A minibinder against a bacterial thioredoxin domain-containing protein

The starting design is a three-helix minibinder of 64 residues. It lays its first two helices and the following loop against a bacterial thioredoxin domain-containing protein, mainly along a strand, loop and helix near the end of the target sequence.

Target sequence: MKIKILLAIFAMIFFTSCSKENENSSSENTEIASLNQSENTDFTLKFLDGRKMYIKYHEQDFKFDDTAKAKLFLFFTTWCAPCKAEIPHLNKLHQKYQDRFEVIALSLEENKEKELLEFIQAEKMIFPVAIGESNFAFSKILSVSAVPTMVLFNAKGEKIKEYLGLIPEEMLDIDIQKAIM

Starting binder: QTVEEAIEYFFRLLRALRRRDPEKYEKMHDLYQEYLRENGMDAYNPESFQALSRAALAALREAQ

On binder helix 1, F11 rests against the target's nonpolar loop of L166, I167 and P168, while R15 pairs with target E170 and R18 lies against target M171 and I174. On helix 2, Y25 meets target M171, L36 meets target L164, and Y32 and Q33 hydrogen-bond to the target backbone at L166 and L164, respectively. Binder loop residues M41 and Y44 cover target P82. Throughout, residues numbered above 64 belong to the target and the rest to the binder.

All structures and effects described here are computed predictions, not measurements.

The first step, E26R on helix 2, underperforms the starting design in silico. The glutamate grazes target K161, whereas the arginine variant cannot be placed reliably. A positive charge facing a lysine is a plausible cause. The starting design remains the parent, the best design so far, to which each new edit is applied.

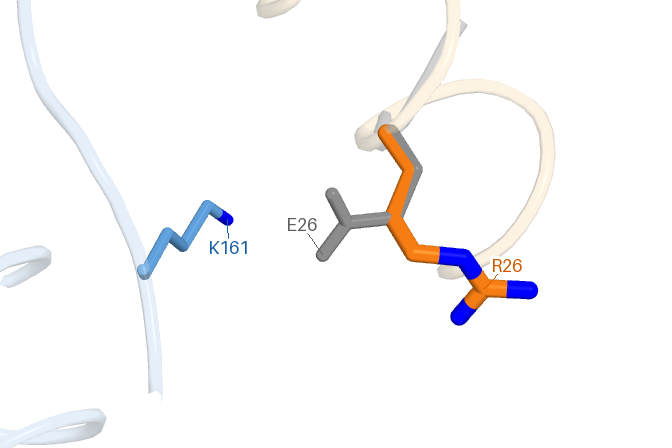
E26R near target K161, overlaid on the parent's pose, with the old side chain gray, the new one orange and the target residue blue. Each close-up shows one of several predicted models, with close polar atoms joined by dashes; a bond that most other predictions lack is treated as absent in the text.

L57R, on helix 3, comes out ahead in the prediction and is carried forward. Neither leucine nor arginine makes lasting contact with the target, so the contacts do not explain the gain.

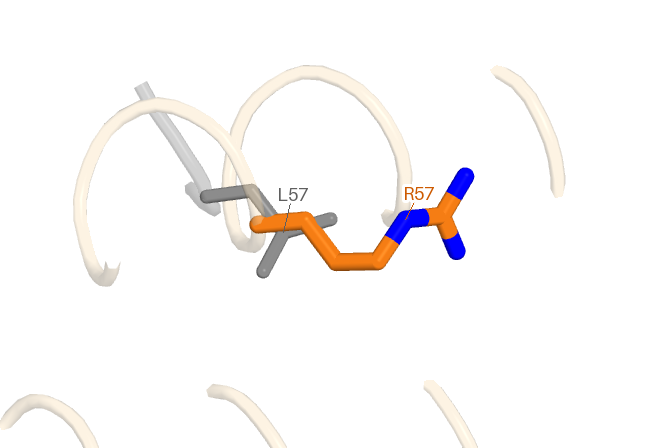
L57R, with no target residue near enough to draw.

H29F and L31Y, both on helix 2, are favored by the calculation and join the parent. H29 only brushes target K161 and I167, but F29 settles against both as the binder shifts. A phenyl ring plausibly suits the isoleucine and the lysine's hydrocarbon stem better than a polar imidazole does. Position 31 has no stable contact before or after, though the two edits' contributions cannot be separated.

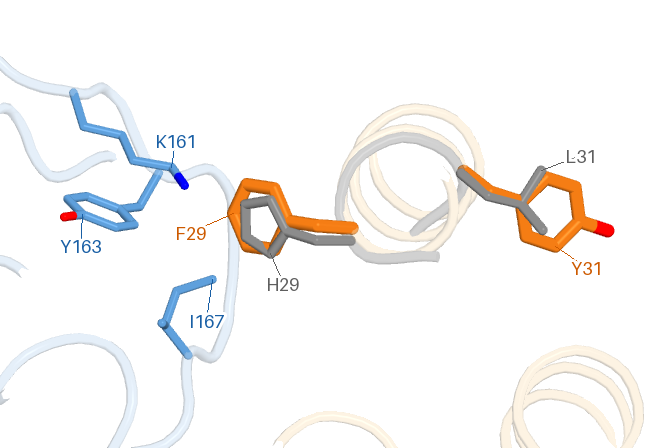
H29F and L31Y, with target K161, Y163 and I167.

E26Q with Y44V comes out far behind in the prediction. In the parent, E26 now forms a salt bridge with target K161, and Y44 both covers P82 and hydrogen-bonds to the L166 backbone. Glutamine lacks the charge and valine lacks the reach and hydroxyl; either loss could explain why the variant finds no dependable placement.

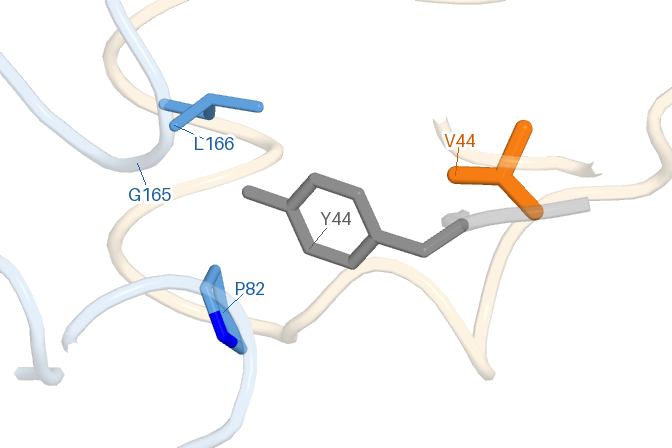
Y44V overlaid on the parent's pose, with target P82, G165 and L166.

A56V, on helix 3, is disfavored by the calculation and dropped. Neither side chain engages the target consistently, which leaves the cause open.

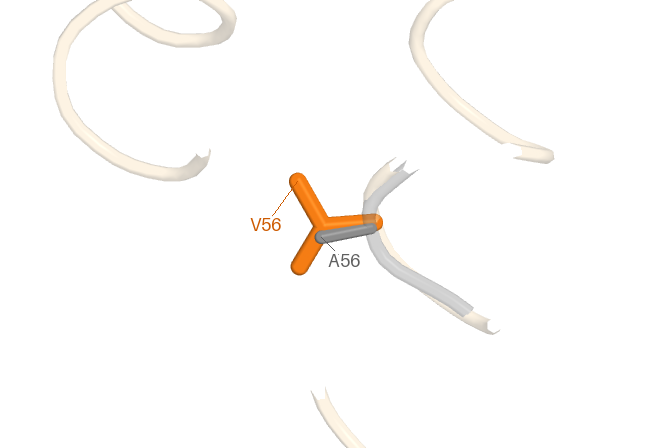
A56V, with the parent overlaid on the new pose and no target residue close enough to show.

Together, R15E, R18E and E26I are predicted to weaken binding greatly. In the parent, R15 lies against target E170 and M171. R18 touches M171 and I174, hydrogen-bonds to the M171 backbone and pairs with D175. The variant has no trustworthy pose, perhaps because two new carboxylates face the acidic target helix while I26 cannot pair with K161.

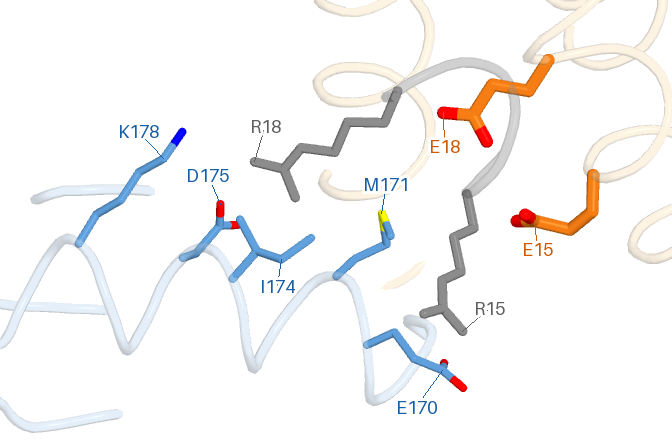
R15E and R18E overlaid on the parent's pose, with target E170, M171, I174, D175 and K178.

F11E with Y44F underperforms by a wide margin in silico, and the binder's position becomes uncertain. Glutamate puts a charge where a ring meets the nonpolar target loop, and F44 lacks the hydroxyl for a bond to the L166 backbone. Burying a charge is generally costly, but this step does not isolate either edit.

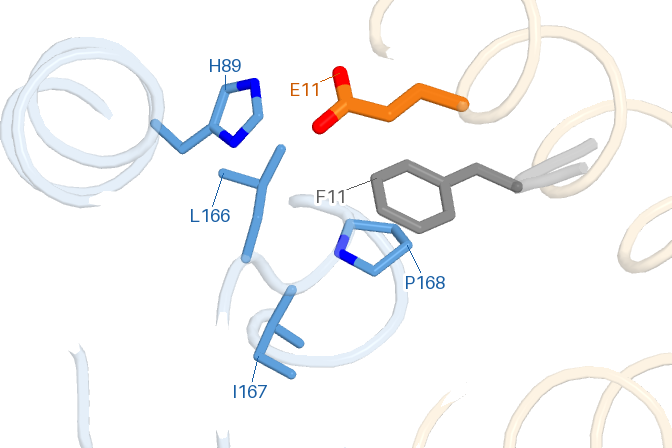
F11E, with target H89, L166, I167 and P168.

E26R, now applied to the current parent, is strongly disfavored by the calculation. The salt bridge to target K161 disappears, arginine finds no steady partner, and binder R18 loses its bridge to D175. Repulsion from the lysine is again a reasonable inference.

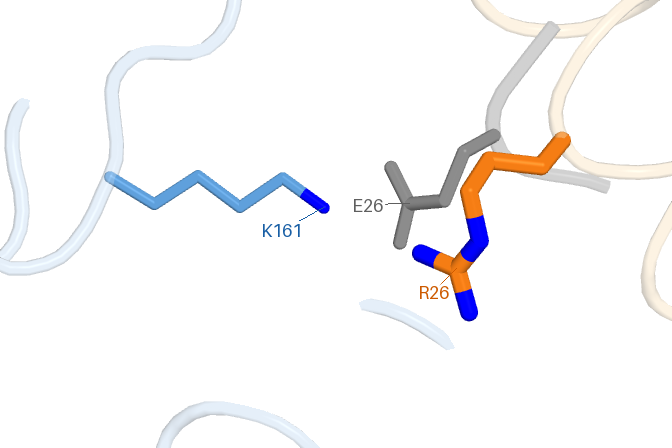
E26R beside target K161.

F11H, F29A and Y32E in combination are predicted to weaken binding sharply, and the variant cannot be positioned with confidence. In the parent, F11 covers the nonpolar target loop, F29 lies against K161 and I167, and Y32 bonds to the L166 backbone. Histidine is more polar, alanine leaves a gap, and glutamate is shorter and charged, so each edit could contribute.

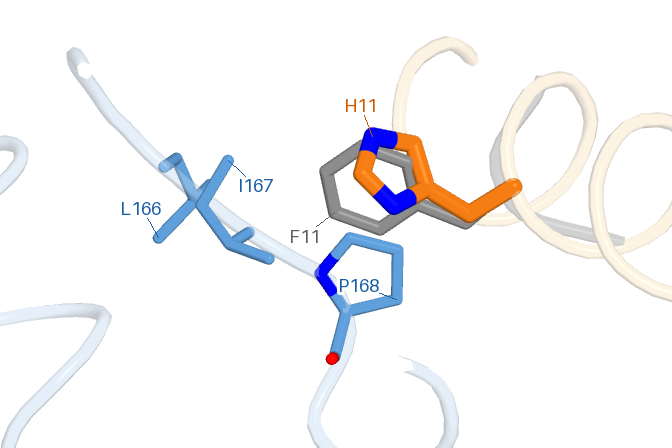
F11H overlaid on the parent's pose, with target L166, I167 and P168.

F49Y, on helix 3, comes out about level in the prediction and is not retained. Neither ring holds a target contact. Elsewhere, Y44 gains contact with target A81 but loses its backbone hydrogen bond, and the R18 and E26 salt bridges vanish, suggesting that these bonds are not indispensable in themselves.

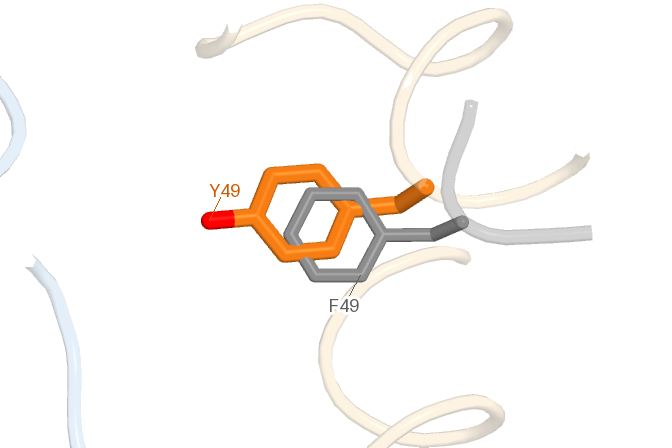
F49Y, with no target residue within drawing range.

F11L falls far behind the parent in the prediction. Leucine keeps target L166 and P168 but misses I167. The binder shifts, F29 picks up M171, and the R18 and E26 salt bridges break. Hydrophobicity alone seems insufficient here; the loop appears to need the breadth of the phenyl ring.

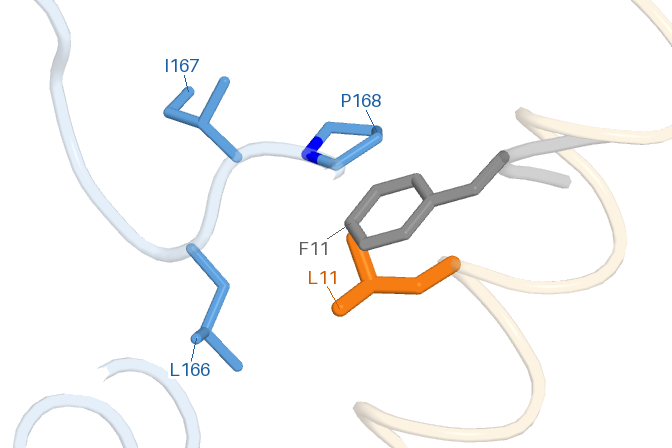
F11L, with target L166, I167 and P168.

The step F29Y heavily underperforms in silico. The ring leaves target K161 and I167 for M171. The added hydroxyl probably fits poorly in the original site, whether through its bulk or its need for a polar partner.

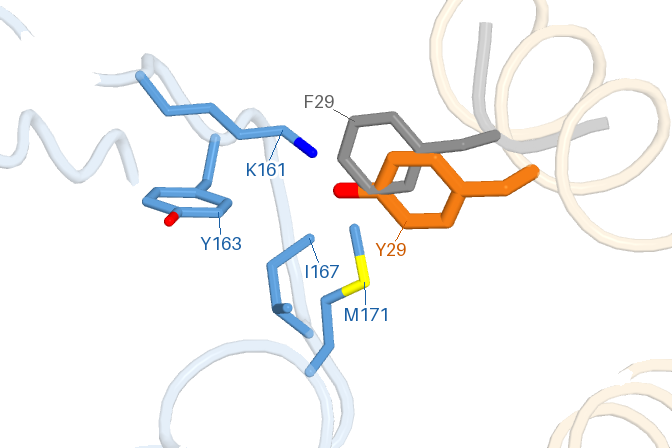
F29Y, with target K161, Y163, I167 and M171.

R37M, late in helix 2, is disfavored by a large margin in the calculation. The arginine leans on target L164, while the methionine variant has no reliable placement. Methionine could in principle touch a leucine just as well, so this contact alone does not account for the result.

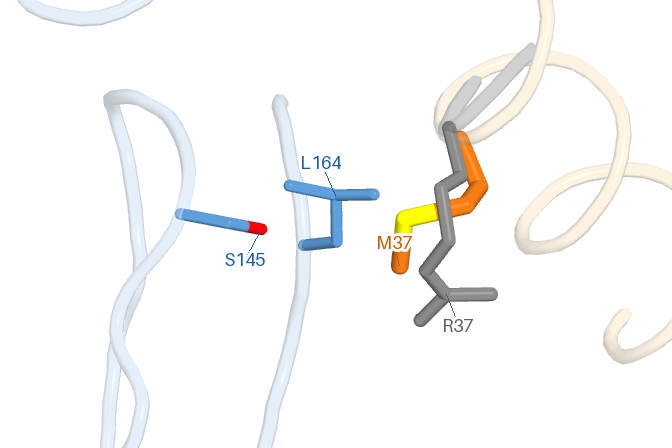
R37M, with target S145 and L164.

With Q33R, binding is predicted to weaken greatly. The glutamine lies against target L164 and hydrogen-bonds to its backbone, whereas the variant's pose is uncertain. An amide can both donate and accept hydrogen bonds along a strand. Arginine is longer and its side chain only donates, which may make it a poor fit here.

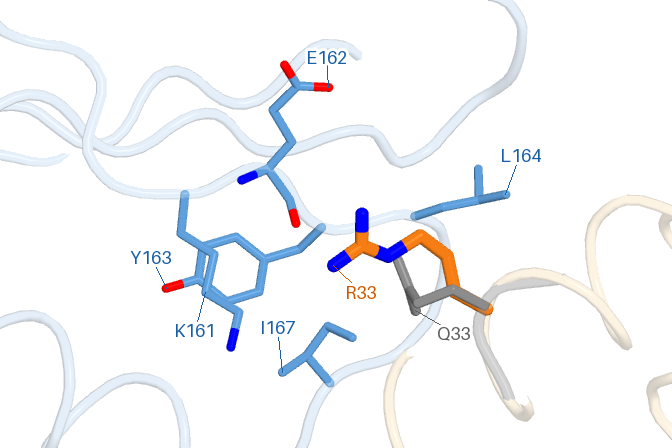
Q33R overlaid on the parent's pose, with target K161, E162, Y163, L164 and I167.

P22E, early in helix 2, outperforms the parent in silico and is kept. Proline has no lasting target partner, but glutamate forms a salt bridge with K178. Binder F29 and Q33 also gain contact with target Y163. Because K178 sits close to binder R18, the new negative charge may also ease repulsion between those two.

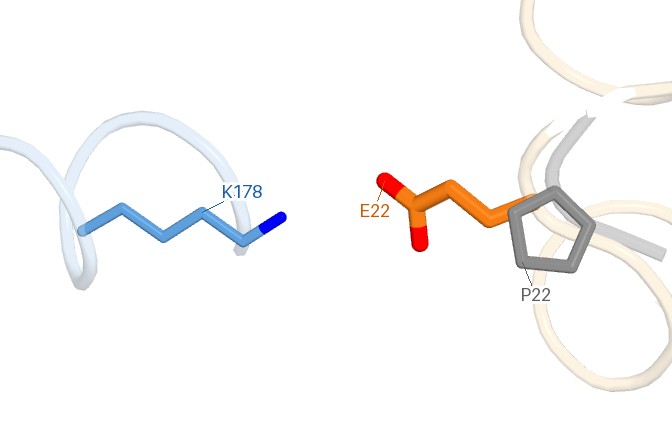
P22E, with target K178.

Y44K comes out far behind in the prediction. Lysine keeps neither the contact with target P82 nor the hydrogen bond to the L166 backbone. The binder shifts: M41 reaches target A146 and L164, but I7 parts from L166, F11 from I167 and L36 from G165. The tyrosine ring, well suited to lying on a proline, appears to help hold the binder in register.

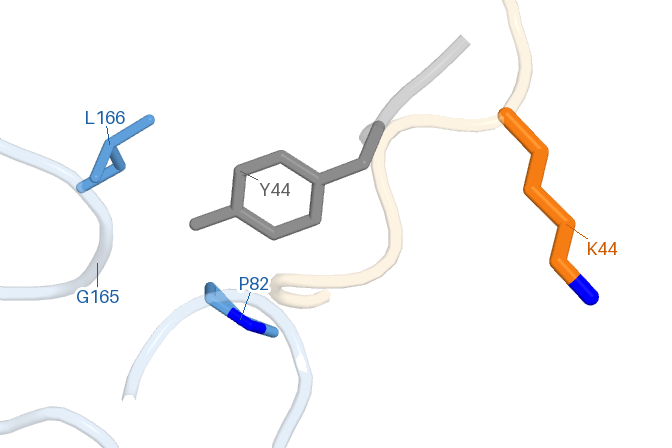
Y44K, with target P82, G165 and L166.

R15L, R19Y and L36M together are predicted to strengthen binding, and all three pass into the parent. On helix 1, R19 only skims target E170, whereas Y19 hydrogen-bonds to it and rests on I174. L15 still touches E170, but gives up the arginine's salt bridge and its contact with M171. M36 keeps L164 and loses G165. Elsewhere, binder L14 takes up contact with M171 as R18 stops resting on it, and F29 leaves I167. Tyrosine's ring and hydroxyl seem well matched to this partly nonpolar, partly acidic target helix, though no one edit can be credited.

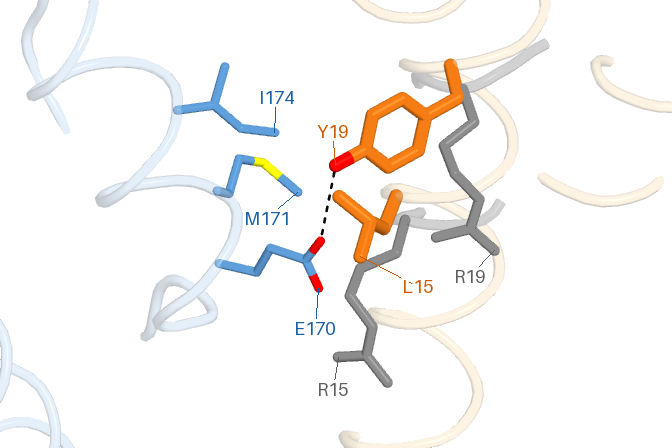
R15L and R19Y, with target E170, M171 and I174.

Y19W, F29Y and M41V as a set underperform severely in silico. Tryptophan holds neither target E170 nor I174, and the shorter valine loses P82. Y29 keeps K161, trades Y163 for M171 and hydrogen-bonds to the E162 backbone. F29Y is also disfavored alone in an earlier parent, making it a likely contributor, but the other losses may matter as well.

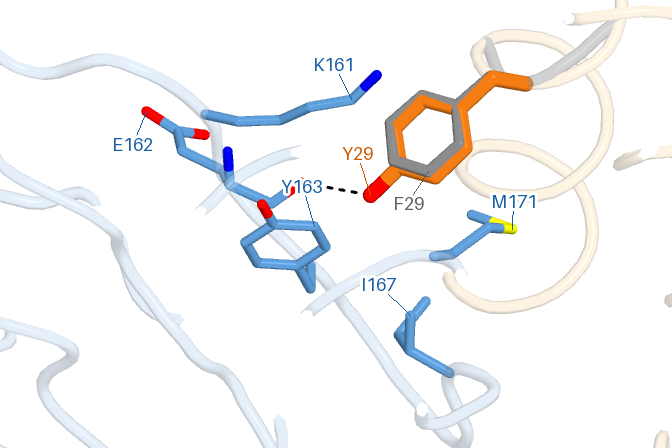
F29Y, with the parent overlaid on the new pose, and target K161, E162, Y163, I167 and M171.

The best design overall carries R15L, R19Y, P22E, H29F, L31Y, L36M and L57R. It comes out far ahead of the starting design in the prediction, and its interface is modelled with confidence.

Final binder: QTVEEAIEYFFRLLLALRYRDEEKYEKMFDYYQEYMRENGMDAYNPESFQALSRAARAALREAQ

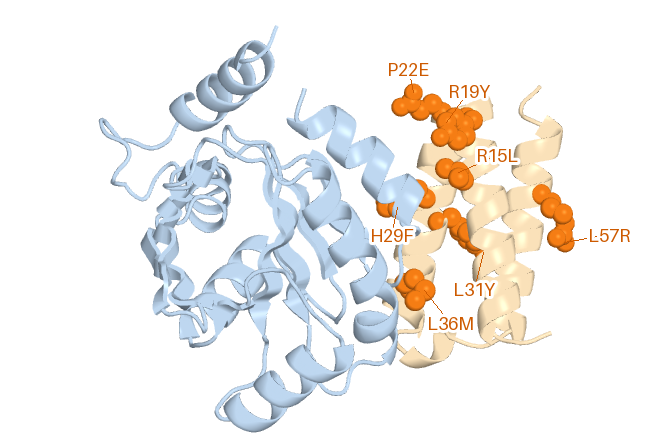
The whole final complex, with the target pale blue, the binder pale orange and side chains that differ from the start as orange spheres.

For this target, the predictions favor an aromatic center laid over the strand and loop from K161 to P168. Binder F11 covers L166, I167 and P168, F29 lies against K161 and Y163, and Y44 spans P82 and L166. Even leucine at 11 or tyrosine at 29 is strongly disfavored, as is lysine at 44. Alongside these rings, Y32 and Q33 supply neutral hydrogen bonds to the target backbone, M36 and R37 flank L164, and M41 adds to the cover of P82. Arginine at 33 and methionine at 37 both fare badly in the calculation.

Around that center, the predictions favor glutamates at binder positions 22 and 26, facing target K178 and K161, and the best design keeps R18 opposite D175. Along the target helix, L15 and Y19 belong to a favored set of edits that exchanges a salt bridge to E170 for a hydrogen bond and nonpolar contact. The calculations argue against a positive charge at 26 and, less directly because the edits come in groups, against acids at 15 and 18 or polar side chains at 11.